Changing a two-helix minibinder against a Tylenchina CARD domain

Target, from a CARD domain-containing protein of Tylenchina: MTPNPNGVPPSRSLADIRAEQAGNLEQLRSRLVNVDPRDLVPLLVARHVLNTGDMALVYSQEQPSDQLDKLICLLKTKNHWLGPLTDALIRNGHGSVAEELMRISSARTPKVV

Starting binder, 78 residues: SEEERERIREKYEAILRQFRKSMRRILRSLEQEYERARRRGAGEEVARALRREIRELRRQGREAFRGLERELERLLRQ

Predicted starting complex, target first:
């Protein structure tokens, strides 16, 4: 976690960060169609991004596309999913998708690396 | 109703089965990564971090699994 020690007004609010991350997630959607959303959820629950009710909602959808839609909708309501989602993708063999997520996240913030 | 209870039970049992299967796969992958780090001998900090991650994930997975079981029990009592 990178601290902001300067104490000046926050350059970005939590709401701004959430909105930016939601946009990044939408850009990634086409890359997620070949990822089984049920494989991502256990790590997200373990990392406290999702709760067990969220897990039941995702798993209860019958079609993979509906499961993905539900997962994306749930993540958009959370503040700190980027790291955990990246980790879930890597641990489930989707490292190239994780790299794309990180690239998208860097491109939307003009700040360095 | 009995039909609704049976439907709820079947749904949650499938969810529990899938959750367990997914967690086992992730843990197996991490365990393999841990063994590779140990064999190389150059990644003691990496190996220690992986061991902690495996232990924590097992604990959190059991807690989540029990949480789902409790939710099922709650729904069946209604």
């Amino acid at each position: 976690m990178t601290p902001n020690p300067n104490g000046v007004p926050p350059s970005r609010s939590l709401a701004d960060i959430r909105a930016e991350q939601a946009g990044n997630l939408e850009q990634l959607r086409s890359r997620l169609v070949n990822v089984d959303p049920r494989d991502l959820v256990p790590l997200l629950v373990a990392r406290h991004v999702l709760n067990t009710g969220d897990m039941a909602l995702v798993y209860s959808q019958e079609q993979p596309s509906d499961q993905l839609d539900k997962l994306i909708c749930l993540l958009k309501t959370k503040n700190h999913w980027l790291g955990p989602l990246t980790d879930a993708l890597i641990r489930n063999g989707h490292g190239s998708v994780a790299e794309e997520l990180m690239r998208i996240s860097s491109a939307r913030t003009p700040k360095v690396v | 109703s009995e039909e609704e209870r049976e439907r709820i039970r079947e749904k949650y049992e499938a969810i529990l089965r899938q959750f367990r299967k997914s967690m086992r796969r992730i843990l197996r992958s991490l365990e393999q990564e841990y063994e590779r780090a140990r064999r190389r001998g150059a990644g003691e900090e990496v190996a220690r971090a992986l061991r902690r991650e495996i232990r924590e994930l097992r604990r959190q997975g059991r807690e989540a699994f029990r949480g789902l079981e409790r939710e099922l029990e709650r729904l069946l009592r209604q």

The site is a mostly helical face of the target. It has a nonpolar middle (P42, L43, V45, A46, M55, A56 and Y59), bordered by polar residues such as D39, T52 and S60 and by a charged cluster of R47, D87 and R91. The binder's first helix runs from K11, beside target S60, to E33, which pairs with target R91. Its second helix brings E53, L57, Q60 and L68 to the surface.

Every structure here is modelled, and each gain, loss or lack of effect is a computational estimate, with nothing measured. All changes are in the binder. Each design is compared with the template, the best binder so far, which is initially the starting sequence.

K11N+I15F+R25N+Q60Y is predicted to be very harmful. No reliable complex emerges, so only the old contacts offer clues. Binder K11 and I15 lie against target S60, A56 and Y59, binder R25 forms a salt bridge with target D39, and binder Q60 hydrogen-bonds to the backbone of target A46. Shortening two long side chains while inserting two rings may spoil the fit in several places.

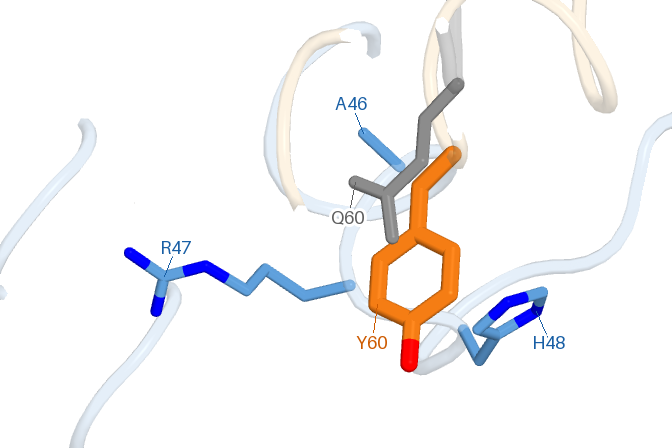
Q60Y beside target A46, R47 and H48, with the old side chain in gray, the new one in orange and target residues in blue. Throughout, dashed lines are the polar contacts of just the one model drawn; some don't hold up in repeat predictions, and the text doesn't count them.

S22V+S29Q is predicted to be helpful, and it becomes the template. On the first helix, serine 22 touches target P42, whereas valine covers both P42 and D39. A small branched hydrocarbon plausibly suits the proline ring better than a hydroxyl does. Serine 29 only grazes target R91, but the longer glutamine hydrogen-bonds to its backbone. Binder I26 also picks up target L43. Either change, or both, could account for the gain.

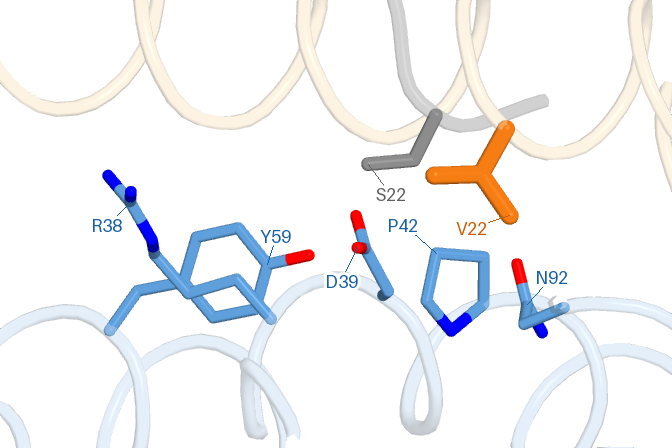
S22V with target R38, D39, P42, Y59 and N92.

For F19M+E33R+E53K+E71I, the predicted effect is severely harmful, and the binder has no dependable placement. In the template, binder E33 and E53 form salt bridges with target R91, and E53 also with target R47. Making both positive probably turns attraction into repulsion. The design also gives up the F19 ring on target P42, V45 and M55, and the hydrogen bond from E71 to target T52.

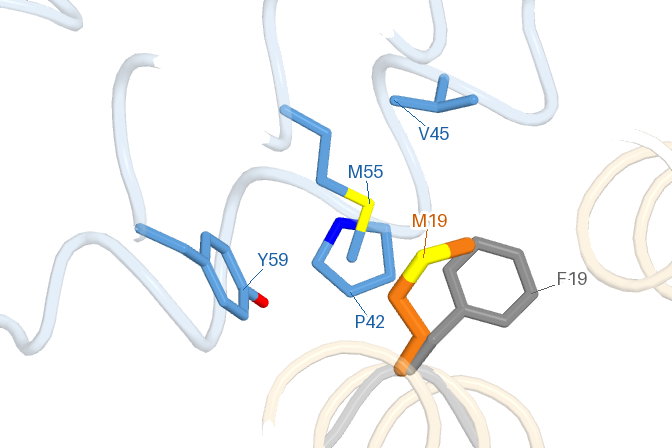
F19M laid onto the template's pose, with target P42, V45, M55 and Y59.

R25E+Q29T+E33I is predicted to do great harm, leaving the binding mode uncertain. These residues form a polar stripe along the first helix, with R25 meeting target D39 and N92, and Q29 and E33 meeting target R91. Glutamate would face D39 with the same charge, threonine may be too short to reach the R91 backbone, and isoleucine cannot form a salt bridge.

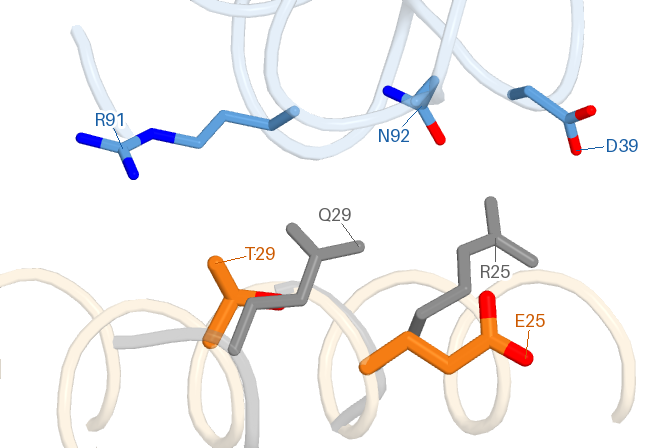
R25E and Q29T with target D39, R91 and N92.

The design K11R+E53A+L57F is predicted to be strongly harmful, with no trustworthy arrangement of the two chains. Arginine preserves the charge beside target S60, but alanine removes the salt bridges from binder position 53 to target R47 and R91 and offers little in exchange. One helical turn away, phenylalanine may be too bulky for the place where binder L57 rests on target L43.

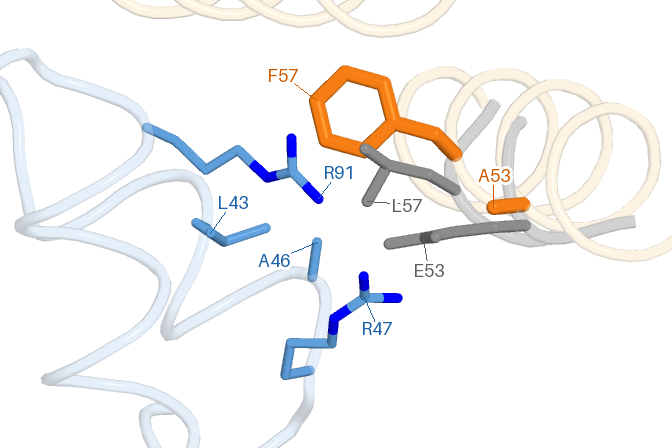
L57F and E53A superimposed on the template's pose, near target L43, A46, R47 and R91.

I15V+V46L+Q60A+E71D is predicted to be harmless, ranking about level with the template, which is kept. Valine 15 reaches target M55 and Y59 as isoleucine does, alanine 60 still touches target A46, and aspartate 71 retains the hydrogen bond to target T52. Binder position 46 has no lasting contact in either form. The smaller side chains seem able to do the same jobs.

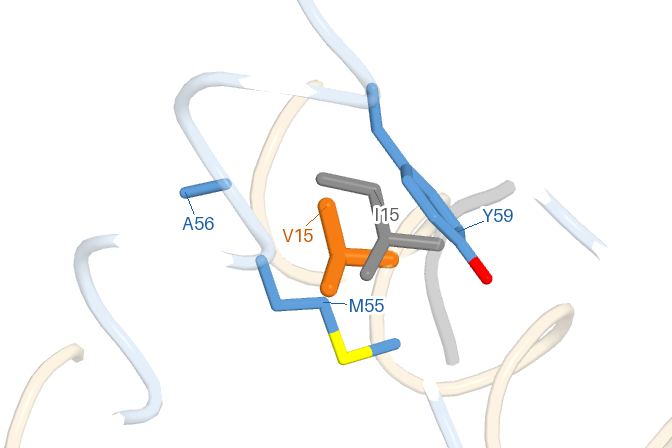
I15V with target M55, A56 and Y59.

With I15V+F19N, the prediction is very harmful. Binder F19 spans target P42, V45 and M55, while asparagine touches only P42. Valine 15 keeps target Y59 but loses M55. Since I15V was tolerated in the preceding design, F19N is the likelier cause: a small polar amide is a poor replacement for a broad ring over the nonpolar middle of the site.

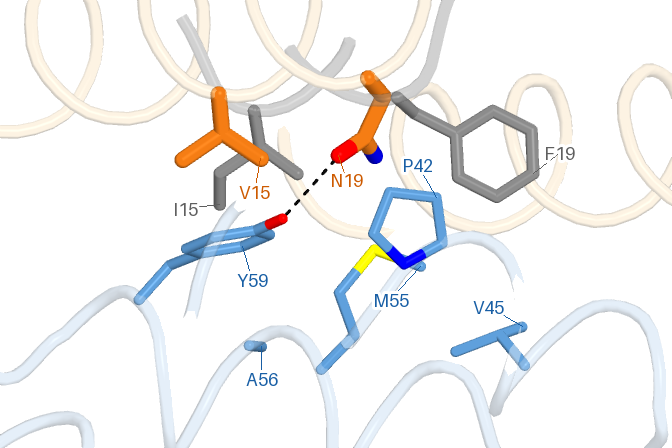
F19N and I15V with target P42, V45, M55, A56 and Y59.

K11F+E53Y is predicted to be helpful, and both changes enter the template. Where lysine 11 meets only target S60, phenylalanine lies across A56, Y59 and S60, and binder I15 gains a contact with target A56. On the second helix, glutamate 53 pairs with target R47 and R91 but also sits near the negative D87. Tyrosine gives up those salt bridges and hydrogen-bonds to D87. Wider nonpolar coverage and relief of a like-charge encounter are both plausible reasons, and this design cannot separate them.

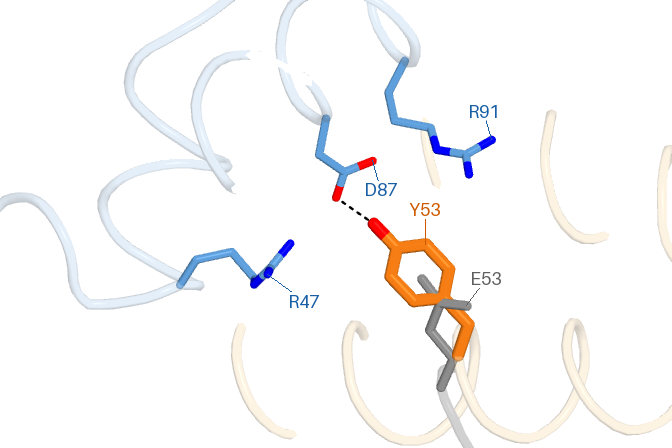
E53Y with target R47, D87 and R91.

A large harmful effect is predicted for Q18M+E33D+Q60E+A64E, which yields no convincing complex. Methionine cannot reproduce the hydrogen bond that binder Q18 now makes to target D39, and aspartate 33 may fall short of target R91. The new glutamates at 60 and 64 would bring charge close to target V45 and A46, where nonpolar side chains cannot compensate for it.

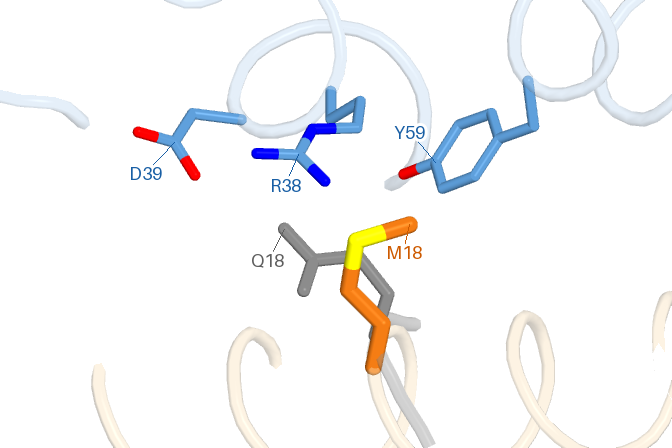
Q18M placed on the template's pose, beside target R38, D39 and Y59.

R59E+A64T+E71D, all on the second helix, is predicted to be helpful and is carried forward. Alanine 64 only brushes target V45, A46 and T52, while threonine sits against V45, a contact that binder F19 loses at the same time. Aspartate 71 hydrogen-bonds to target T52, which glutamate no longer reaches steadily in the preceding template. Binder position 59 stays clear of the target. A modest increase in bulk at 64 and a better placed carboxylate at 71 may both contribute.

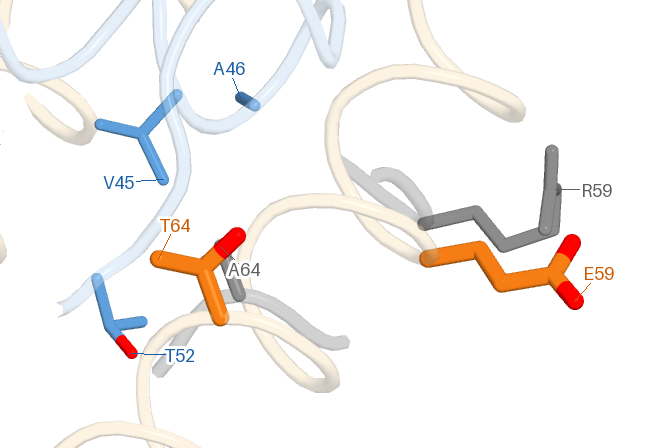
A64T and R59E, shown with target V45, A46 and T52.

The set I15V+R20Q+R28G+G61V is predicted to be helpful, giving a new template. Valine 15 stays on target M55 and Y59 but lets go of A56, and binder positions 20, 28 and 61 make no consistent contact before or after. Elsewhere, binder M23 gains target L43, binder Q60 settles against target H48 with a hydrogen bond, and binder R25 loses its salt bridge to target D39. The helices may have shifted a little, but contacts at the changed positions do not explain the improvement.

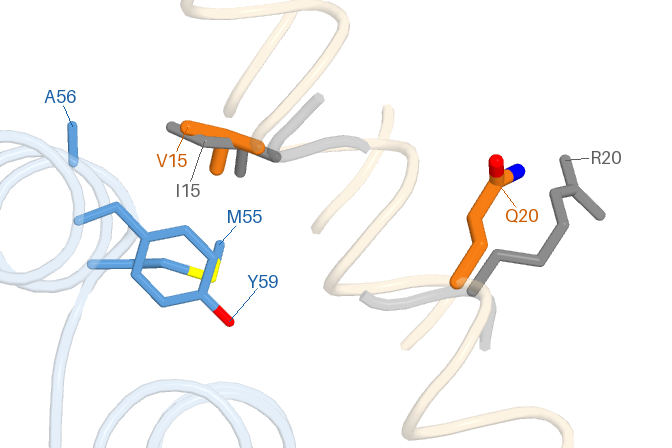
I15V and R20Q, shown with target M55, A56 and Y59.

E33R+Y53H is predicted to be highly harmful. Arginine 33 puts a positive charge next to target R91 in place of a salt bridge. In the template, binder Y53 leans on target R47 and hydrogen-bonds to R47 and D87, while the shorter histidine holds no stable contact. Binder L57 also leaves target L43, and binder Q60 loses its hydrogen bond to target H48, suggesting that the second helix loosens.

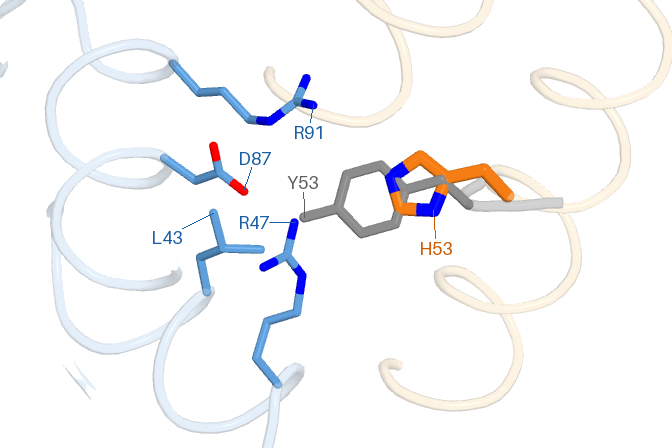
Y53H with target L43, R47, D87 and R91.

For I26E+L30Y+D71S the predicted harm is large, and no clear docking position is found. Binder I26 contacts target L43 and R91, and binder L30 also rests on R91. An arginine has a hydrocarbon stem that such residues can cover, so glutamate may lose useful nonpolar contact and tyrosine may crowd the spot. Serine 71 might also fail to reach target T52.

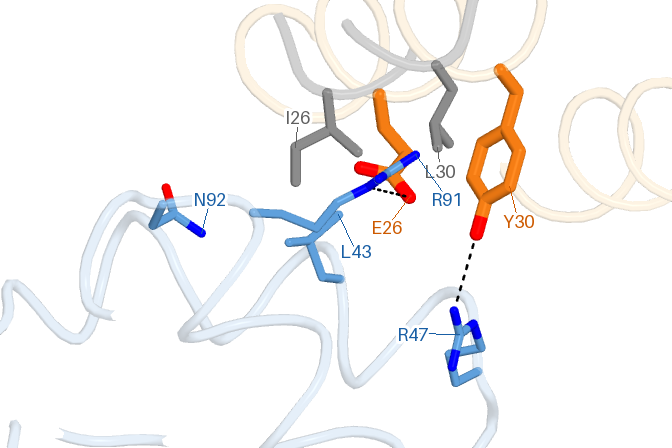
I26E and L30Y with target L43, R47, R91 and N92.

Q18Y+Q32R+R51K comes out as harmless in the prediction, with no clear gain, so the template stands. Like glutamine, tyrosine 18 hydrogen-bonds to target D39 and lies against target Y59, and it adds packing on R38 and D39. Binder positions 32 and 51 remain out of regular contact. Position 18 seems to have room for a ring that can donate a hydrogen bond, although more contact does not bring a better result here.

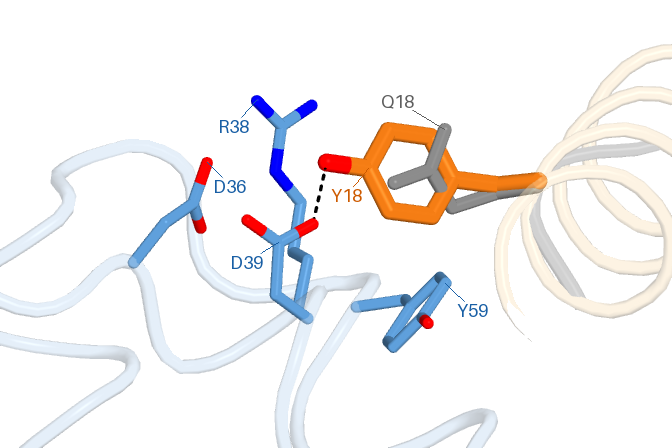
Q18Y with target D36, R38, D39 and Y59.

Q18D+F19V+L30I+D71K is predicted to be very harmful, and the model cannot place the binder with confidence. Aspartate 18 would confront target D39 with a like charge, and valine 19 would cover less of target P42 and M55 than phenylalanine does. Isoleucine alters the shape presented to target R91, while lysine replaces the carboxylate that bonds to target T52. Any of these could contribute.

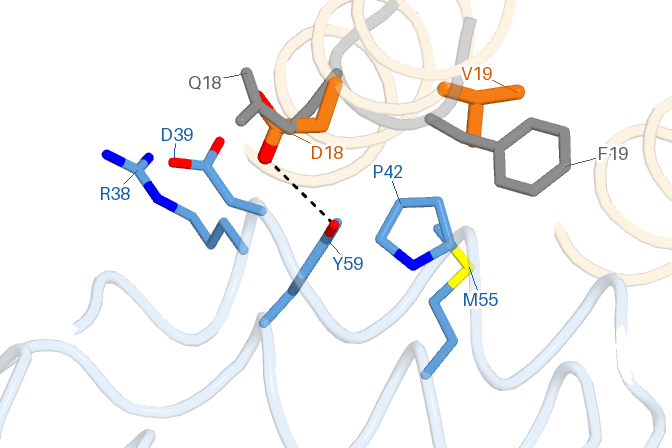
Q18D and F19V with target R38, D39, P42, M55 and Y59.

E33N+Y53H is predicted to be strongly harmful. Asparagine 33 hardly reaches target R91, and histidine 53 again fails to hold target R47 or D87. Binder I26 and L57 come off target L43, and binder L30 comes off target R91. With no positive charge introduced at 33 this time, repulsion is apparently not needed for the loss. Both designs containing Y53H also remove E33, so the two effects remain entangled.

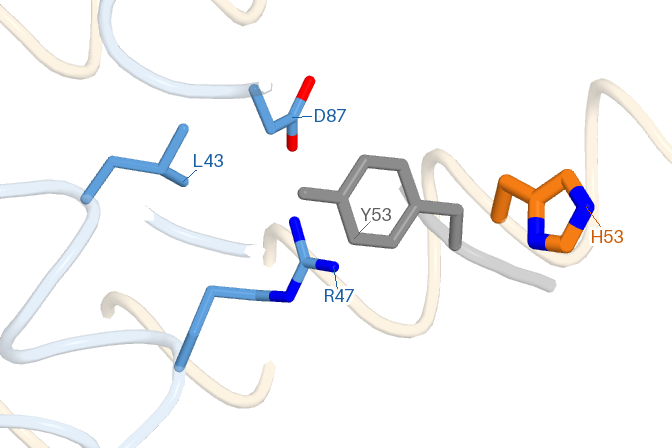
Y53H with target L43, R47 and D87.

The prediction for F19M+L30I+Q60R+D71V is severely harmful, with no credible bound structure. Flexible methionine replaces the ring on target P42 and M55, and isoleucine replaces the leucine on target R91. Arginine may fit poorly where binder Q60 meets target A46 and H48, and valine 71 has no polar side-chain atom for target T52. The cause cannot be narrowed to one change.

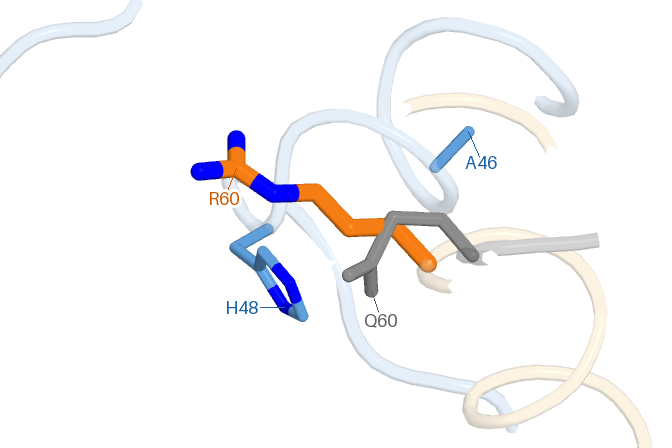
Q60R overlaid on the template's pose, beside target A46 and H48.

Q18V+V22L is predicted to be very harmful, leaving the complex poorly defined. Valine 18 cannot make the side-chain hydrogen bond to target D39 that glutamine and tyrosine both supply. Binder position 22 lies against target D39 and P42, where serine and valine fit but the longer leucine might push the first helix away.

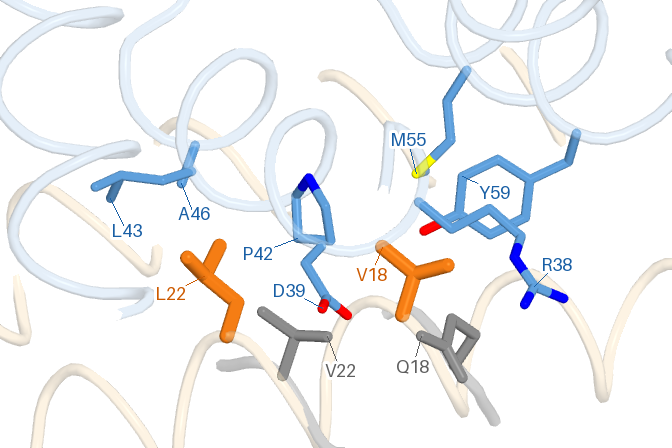
V22L and Q18V laid onto the template's pose, with target R38, D39, P42, L43, A46, M55 and Y59.

The best design overall is the template reached with I15V+R20Q+R28G+G61V, which also carries S22V+S29Q, K11F+E53Y and R59E+A64T+E71D. It is predicted to be far better than the starting binder, and its interface is modelled with confidence.

Final binder: SEEERERIREFYEAVLRQFQKVMRRILGQLEQEYERARRRGAGEEVARALRRYIRELREQVRETFRGLERDLERLLRQ

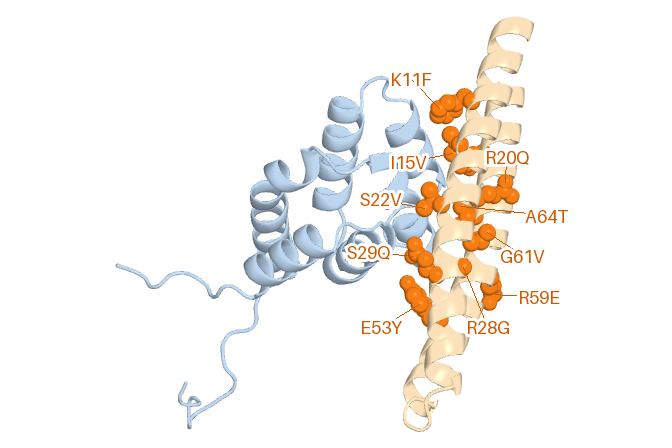
The whole final complex, with the target in pale blue, the binder in pale orange and side chains that differ from the start as orange spheres.

The predictions favor a binder that covers the target's nonpolar middle with well-sized side chains, though changes made in groups leave each position's preference an inference. On the first helix, that means phenylalanine at 11 over target A56, Y59 and S60, valine or isoleucine at 15, and phenylalanine at 19 on target P42 and M55. A compact valine at 22, with M23 and I26, continues the cover across target P42 and L43. On the second helix, L57, T64 and L68 meet target L43, V45 and M55 respectively.

Around the edge, the predictions favor polar groups with enough reach: glutamine or tyrosine at binder 18 for target D39, arginine at 25 for target N92, glutamine at 60 for target H48, and aspartate at 71 for target T52. The target's charged cluster is best served by tyrosine at binder 53, bridging R47 and D87, and by Q29, L30 and E33 around R91.

The changes to avoid are those that recur in poorly ranked designs or bring like charges together: replacing binder F19 or E33, putting histidine at 53, removing the hydrogen-bond donor at 18, and placing positive charge against target R91 or negative charge against target D39.